User: How does this starting nanobody sit on its target, the Micrococcales plasmid stabilization system protein ParE?

Target: MTLRVGFHPDAVRELDDAIQWYDQGGQLRGARFRTDVNRVIDRLLEWPESAETIPDAPAGRVFRHAKVPHSHYRLVYYLTDEAVKIVAIAHERRMPLYWSGRD

Nanobody: QVQLQESGGGLVQAGGSLRLSCAASGSILIIYTMGWYRQAPGKQRELVAAITYTGRTKYANSVKGRFTISRDNAANTVYLQMNSLKPEDTAVYYCNVSVISSRGGPGEYWGQGTQVTVSS

Predicted complex (target, then binder):
Amino acid sequence: MTLRVGFHPDAVRELDDAIQWYDQGGQLRGARFRTDVNRVIDRLLEWPESAETIPDAPAGRVFRHAKVPHSHYRLVYYLTDEAVKIVAIAHERRMPLYWSGRD
Amino acid sequence: QVQLQESGGGLVQAGGSLRLSCAASGSILIIYTMGWYRQAPGKQRELVAAITYTGRTKYANSVKGRFTISRDNAANTVYLQMNSLKPEDTAVYYCNVSVISSRGGPGEYWGQGTQVTVSS
């Protein structure tokens, strides 16, 4: 466990919003979504470069996205020497690169 | 707004066992890492054991084979089973969690500590 997890404030809000949305479909759906997000984070901490790169993203960083299984969301992140930096919990229907101004 | 409640410490004879627990509550979206640290008088706080959400574990060399960390994800609770205790294990044990909080975002939280004393 050498890398830390960072979350942009907008990504925290998006995570909270997604959890609340799935909770409206029942306790099991929200709990399942939390489990799947955690599993993706664990995979990224072990295999930071495993997710697909995002073409046409802002210069100077390599952004990647990892699908949260059984959901309409992806974790969008970049890597530093010390952390997996999550910039979005992006719904698949949002405009491409809407998060591109986040650091 | 994340609260940690530790329990299970106390006085035990060498060779004995104790089980520590730590439950996390409050404004938590995700808890991805939980663990235990300890600090003996005059020494620096050191990692004892850590566990990820999916069950990957890490142990200090001094406790490997004697201590077992586990977690109950539904209850947001981490446990430390301590077997074959030695006087050298005497310390204050602190629960540590890495979370994503709905109010504070990513953060690390510490319990208040529980004393473990192993007599010879």

Advisor: Numbering is sequential along each chain, not by an antibody scheme. The nanobody's CDR1 lies against target helix residues Leu15, Asp16, Ile19, Arg34 and Asn38, and strand residue Val5. CDR2 follows the target's helix from Thr35 to Glu46, while CDR3 covers target Phe7 and Val12. All structures and binding effects here are computed, not measured.

User: What do the nanobody substitutions p.Ile28Leu, p.Tyr53Asn and p.Gly105Arg do?

Advisor: Ile28 grazes target Arg34, and Gly105 target Val12. Tyr53 lies against target Thr35 and Asn38, hydrogen-bonding to the former. The variant comes out far behind in the prediction, with no reliable pose. Losing the ring's broad surface may contribute.

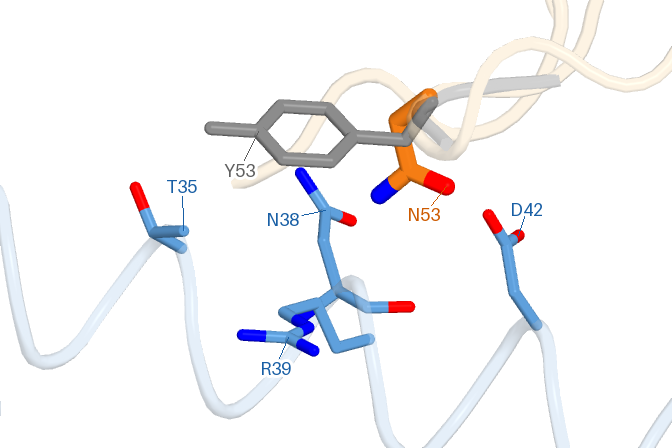
p.Tyr53Asn overlaid on the earlier pose near target Thr35 and Asn38, with the old side chain gray, the new orange and target residues blue. Here and below, any dashes link polar atoms that lie close in one sampled model; the discussion ignores those that don't recur across predictions.

User: What about p.Ala50Leu with p.Gly105Asp?

Advisor: Ala50 only brushes target Met1, as Gly105 does target Val12. Predicted binding is much weaker, and the pose is uncertain. Such light contacts explain little, though replacing glycine could restrict CDR3's shape.

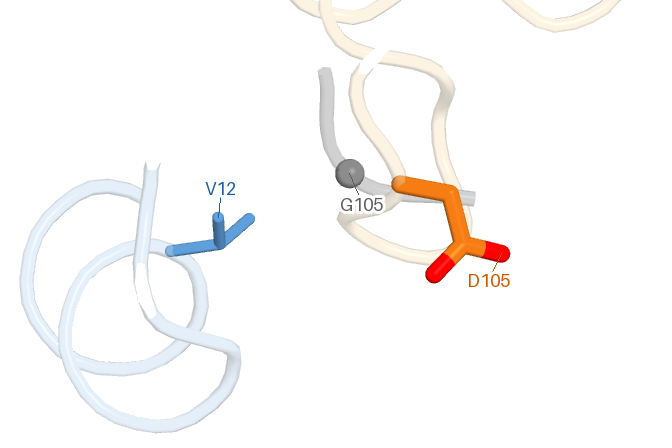
p.Gly105Asp beside target Val12.

User: And p.Ile31Val with p.Pro106Arg?

Advisor: Ile31 skims target Asn38, and Pro106 rests on target Phe7. This pair scores below the starting design. Val31 keeps the light touch, but Arg106 finds no lasting partner. Nanobody Tyr32 gains contact with target Ile41 and a hydrogen bond to target Val5's backbone, apparently too little to offset the lost packing.

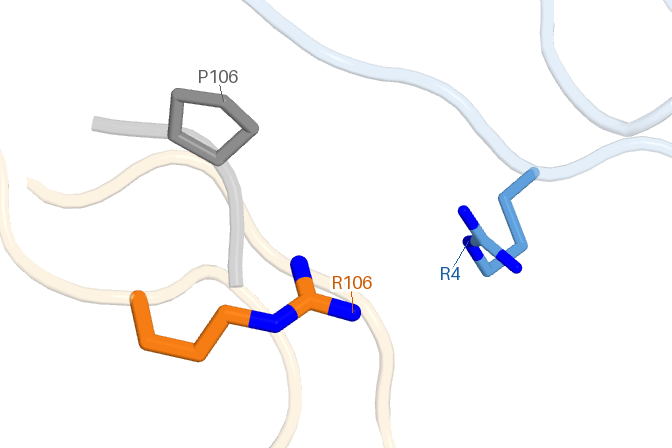
p.Pro106Arg near target Arg4, with the old binder overlaid on the new pose.

User: How do p.Leu29Val and p.Ile30Phe fare?

Advisor: Leu29 nestles against target Leu15, Asp16 and Ile19, its backbone hydrogen-bonding to target Arg34. Ile30 meets target Leu15 and Asn38. The variant is predicted to bind far more weakly and cannot be placed reliably. Valine may fall short of this largely hydrophobic patch, or phenylalanine may crowd it.

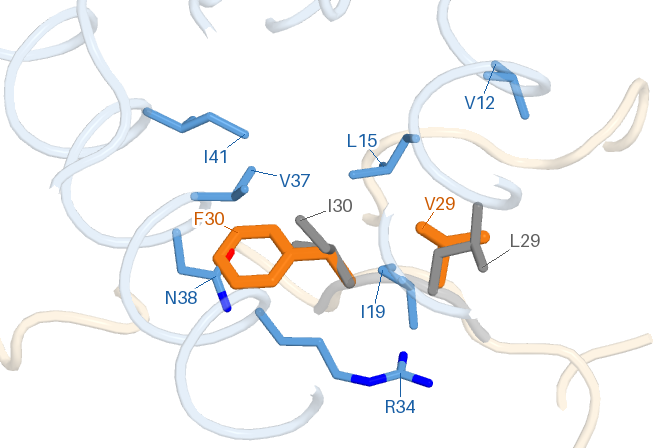
p.Leu29Val and p.Ile30Phe overlaid on the earlier pose near target Leu15, Ile19 and Asn38.

User: What happens with p.Ile31Phe and p.Thr52Tyr?

Advisor: Ile31 lightly touches target Asn38, and Thr52 leans on target Met1. Together they are predicted to be very harmful, leaving the pose unresolved. Either new ring might be too bulky.

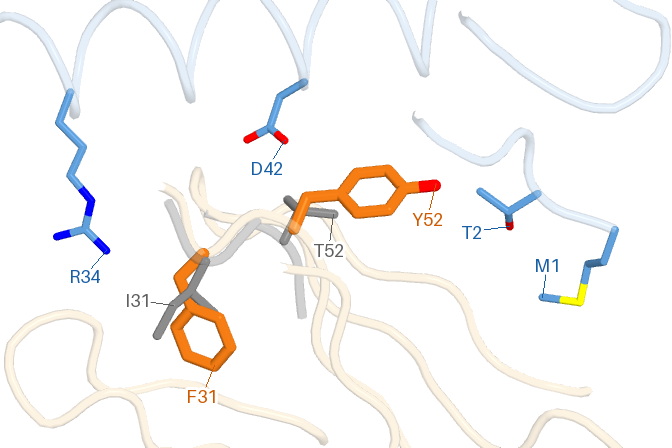
p.Thr52Tyr and p.Ile31Phe near target Met1, Arg34 and Asp42.

User: Suppose p.Ile31Val is paired with p.Tyr53Trp?

Advisor: Ile31 sits at the edge of target Asn38, while Tyr53 covers that residue and target Thr35. The pair scores far below the starting design, without a dependable pose. Val31 allowed a pose earlier, so suspicion falls on tryptophan's larger ring.

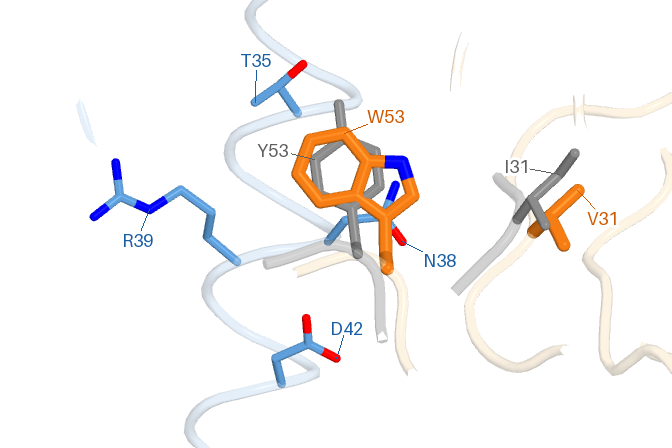
p.Tyr53Trp and p.Ile31Val near target Thr35, Asn38 and Arg39.

User: What of p.Ser98Arg, p.Ile100Val and p.Pro106Ala in CDR3?

Advisor: Ser98 has no regular partner, Ile100 contacts target Phe7 and Val12, and Pro106 contacts target Phe7. The trio comes out ahead in the prediction and is carried forward as the best design so far. Arg98 brushes target Leu3 and Arg4, Val100 keeps both contacts, and Ala106 reaches target Gly6 as well as Phe7. Nanobody Tyr32 adds target Ile41. Smaller side chains may let the loop settle against the strand, though no substitution is isolated.

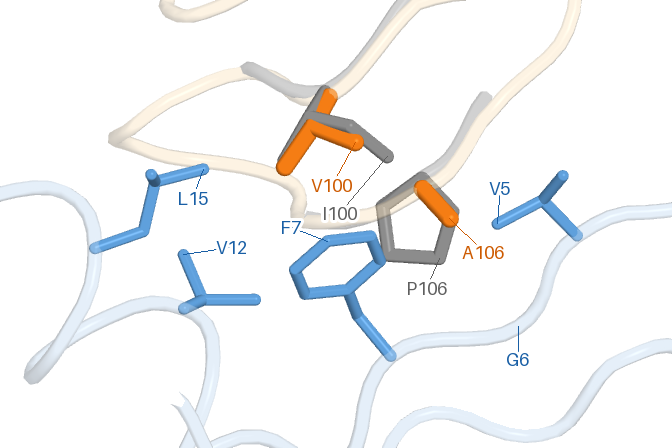
p.Ile100Val and p.Pro106Ala near target Gly6, Phe7 and Val12.

User: From there, what do p.Leu29Phe, p.Ser101Phe and p.Ala106Tyr do?

Advisor: Leu29 fills the patch at target Leu15, Asp16 and Ile19. Ser101 grazes target Val12, and Ala106 lies on target Gly6 and Phe7. Predicted binding is far weaker, with no trustworthy pose. Three added rings plausibly overfill the interface.

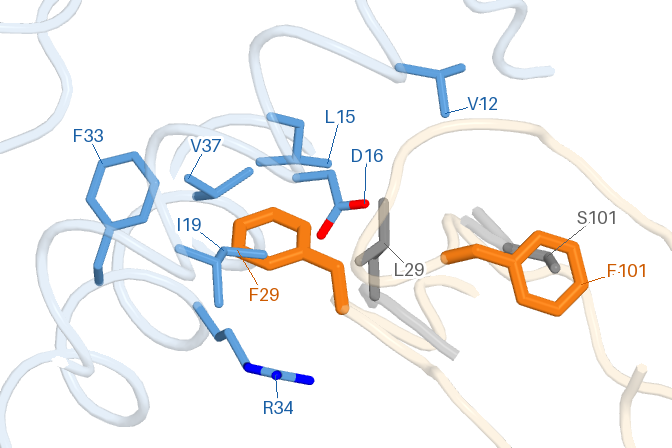
p.Leu29Phe and p.Ser101Phe overlaid on the earlier pose near target Val12, Leu15 and Ile19.

User: How about p.Ile30Phe with p.Tyr53Trp?

Advisor: Both old residues touch target Asn38, and Tyr53 also spans target Thr35 and Arg39. The variant falls far behind in the prediction, its placement uncertain. Both substitutions add bulk against the same helix, which may leave too little room.

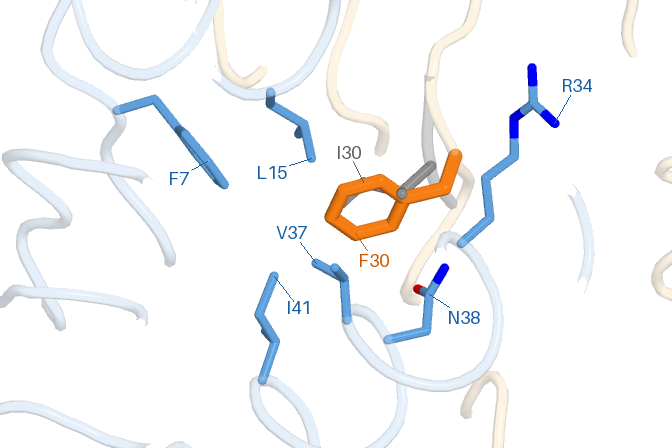
p.Ile30Phe near target Leu15, Asn38 and Ile41.

User: And p.Leu29Phe with p.Ile30Val?

Advisor: Leu29 sits against target Leu15, Asp16 and Ile19, and Ile30 against target Asn38. The combination is predicted to be strongly harmful, and no clear pose emerges. Although the side chains stay hydrophobic, their shapes probably matter too.

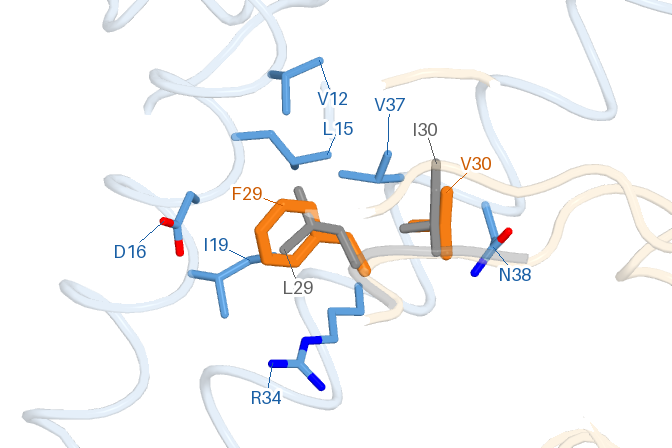
p.Leu29Phe and p.Ile30Val near target Leu15, Ile19 and Asn38.

User: What follows from p.Val100Ile, p.Ser102Arg and p.Ala106Pro?

Advisor: Val100 contacts target Phe7 and Val12, Ser102 skims target Val12 and Asp16, and Ala106 meets target Gly6 and Phe7. This variant scores below the best design so far. Arg102 forms a salt bridge with target Asp16, and nanobody Lys58 reaches target Met1. However, Ile100 retains only Phe7 and Pro106 has no stable contact, losses that may outweigh those gains.

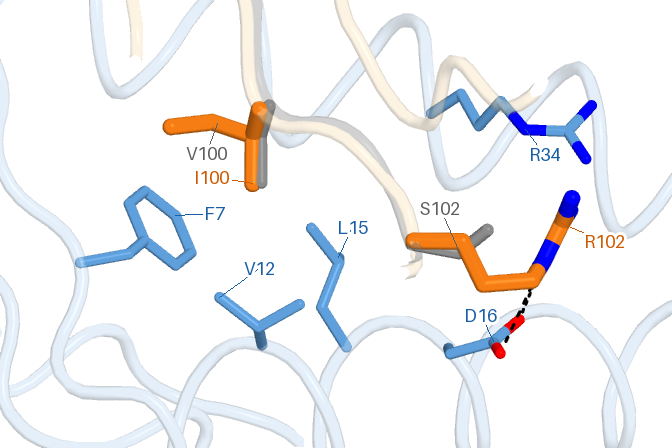
p.Val100Ile and p.Ser102Arg near target Phe7, Val12 and Asp16.

User: What about p.Lys58Asn, p.Arg98Ser and p.Ala106Pro?

Advisor: Lys58 has no consistent partner, Arg98 brushes target Leu3 and Arg4, and Ala106 rests on target Gly6 and Phe7. Predicted binding is weaker. Asn58 and Ser98 make no lasting contacts, and Pro106 keeps only Phe7. Elsewhere in the nanobody, Tyr32 loses target Ile41, Ile30 gains target Phe7 and Leu15, and Arg56 hydrogen-bonds to target Asp42's backbone. Poorer coverage of the strand may be responsible.

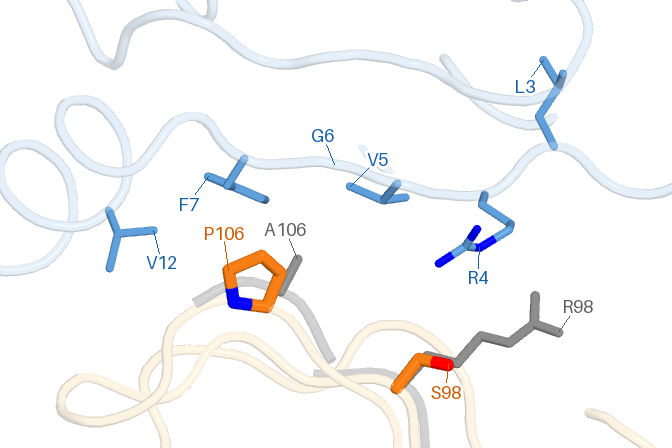
p.Ala106Pro and p.Arg98Ser near target Arg4, Gly6 and Phe7.

User: How do p.Tyr32Ser and p.Tyr53Phe fare?

Advisor: Tyr32 bridges target Val5 and Ile41. Tyr53 lies along target Thr35, Asn38 and Arg39, hydrogen-bonding to Thr35. The pair is predicted to bind much more weakly, and its pose is unreliable. Serine probably cannot span strand and helix, while phenylalanine gives up a hydroxyl.

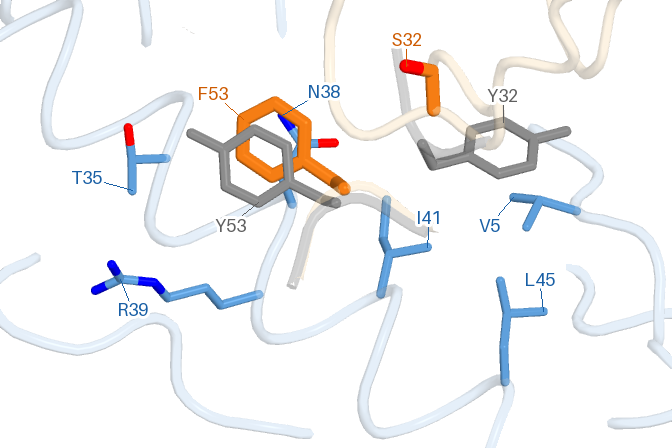
p.Tyr53Phe and p.Tyr32Ser overlaid on the earlier pose near target Val5, Thr35 and Ile41.

User: And p.Tyr53Phe with p.Ser102Arg?

Advisor: Tyr53 has those same helix contacts, and Ser102 grazes target Val12 and Asp16. The variant scores above the best design so far and replaces it. Phe53 loses the hydrogen bond but keeps all three packing partners. Arg102 makes a salt bridge with target Asp16, despite the nearby positive charge of target Arg34. Nanobody Ile31 gains a backbone hydrogen bond to target Asn38, while Ile30 loses target Asn38 and Ala106 loses target Phe7. The salt bridge may pay off now that Val100 and Ala106 are present. The hydroxyl at 53 looks dispensable, pointing to Ser32 as the previous variant's problem.

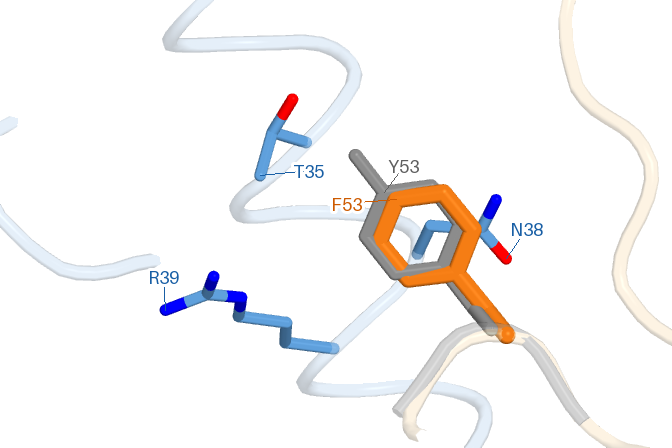
p.Tyr53Phe against target Thr35, Asn38 and Arg39.

User: What do p.Leu29Phe, p.Arg98Met and p.Glu108Asp do to that design?

Advisor: Leu29 touches target Leu15 and Asp16. Arg98 lies against target Arg4 despite their shared charge, and Glu108 forms a salt bridge with that target arginine. The variant comes out far behind in the prediction, lacking a credible pose. Phe29 is again a suspect, and the shorter aspartate may not reach Arg4.

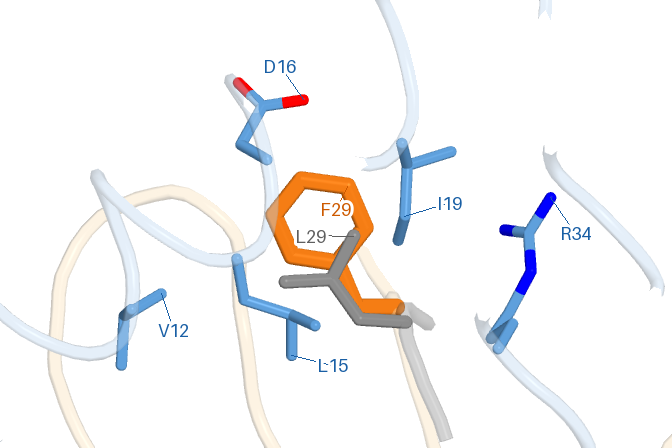
p.Leu29Phe near target Leu15, Asp16 and Ile19.

User: What about p.Phe53Arg with p.Val99Pro?

Advisor: Phe53 covers target Thr35, Asn38 and Arg39, while Val99 has no regular target partner. Predicted binding is much weaker, and the pose is in doubt. Arginine could be repelled by target Arg39, and proline could distort CDR3.

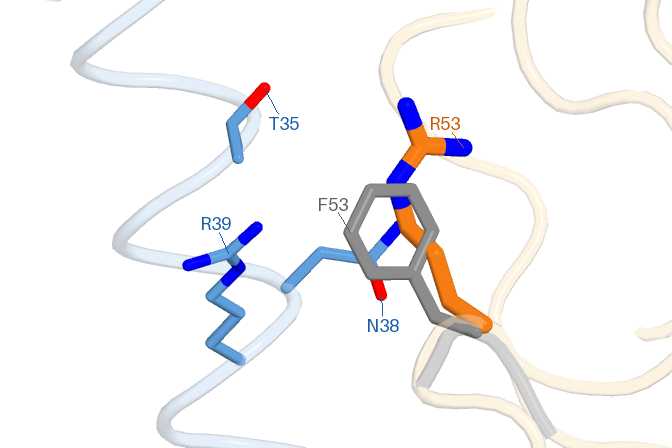
p.Phe53Arg overlaid on the earlier pose near target Thr35, Asn38 and Arg39.

User: And p.Thr33Leu with p.Thr54Ser?

Advisor: Thr33 just reaches target Leu45. Thr54 presses against target Arg39 and Asp42, hydrogen-bonding to Asp42 through backbone and side chain. The pair is predicted to be helpful and is kept. Ser54 preserves both hydrogen bonds without the packing, Leu33 has no persistent target contact, and nanobody Ile30 regains target Asn38. These contacts do not clearly explain the gain.

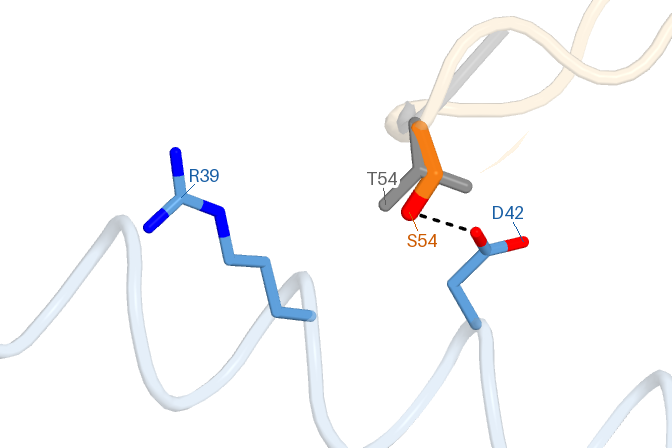
p.Thr54Ser beside target Arg39 and Asp42.

User: Which design is best overall?

Advisor: That last variant, which scores far above the start and has a confidently modelled interface. It carries p.Thr33Leu, p.Tyr53Phe, p.Thr54Ser, p.Ser98Arg, p.Ile100Val, p.Ser102Arg and p.Pro106Ala.

Final sequence: QVQLQESGGGLVQAGGSLRLSCAASGSILIIYLMGWYRQAPGKQRELVAAITFSGRTKYANSVKGRFTISRDNAANTVYLQMNSLKPEDTAVYYCNVRVVSRRGGAGEYWGQGTQVTVSS

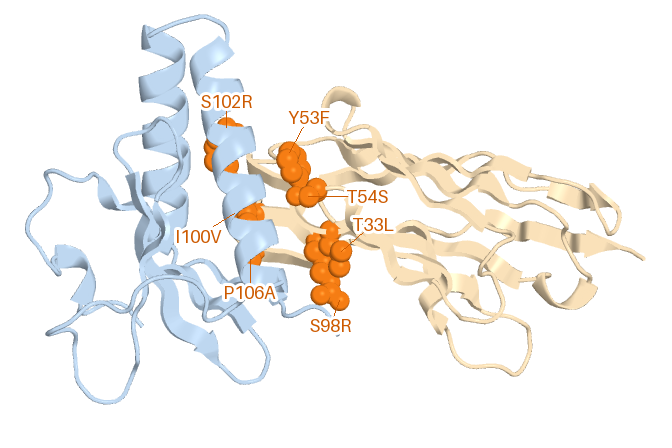
The final complex, with the target pale blue, the nanobody pale orange and side chains that differ from the start as orange spheres.

User: What does this target want from a binder?

Advisor: The predictions favor closely fitted hydrophobic side chains bordered by complementary charges, although substitutions came in groups, so individual roles are inferred.

In CDR1, they favor Leu29 against target Leu15 and Asp16, Ile30 against target Asn38, and Tyr32 spanning target Val5, Ile41 and Leu45. This loop's backbone also hydrogen-bonds to target Arg34 and Asn38.

In CDR2, they favor a single aromatic ring at 53 along target Thr35, Asn38 and Arg39. Small hydroxyl-bearing residues at 52 and 54 hydrogen-bond to target Asp42, while Arg56 forms salt bridges with target Asp42 and Glu46.

In CDR3, they favor compact Val100 and Ala106 against target Phe7 and Gly6, Arg102 paired with target Asp16, and Glu108 paired with target Arg4, which Arg98 also touches.

The predictions argue against new aromatic rings at nanobody positions 29 to 31, serine at 32, tryptophan, asparagine or arginine at 53, and anything larger than alanine at 106.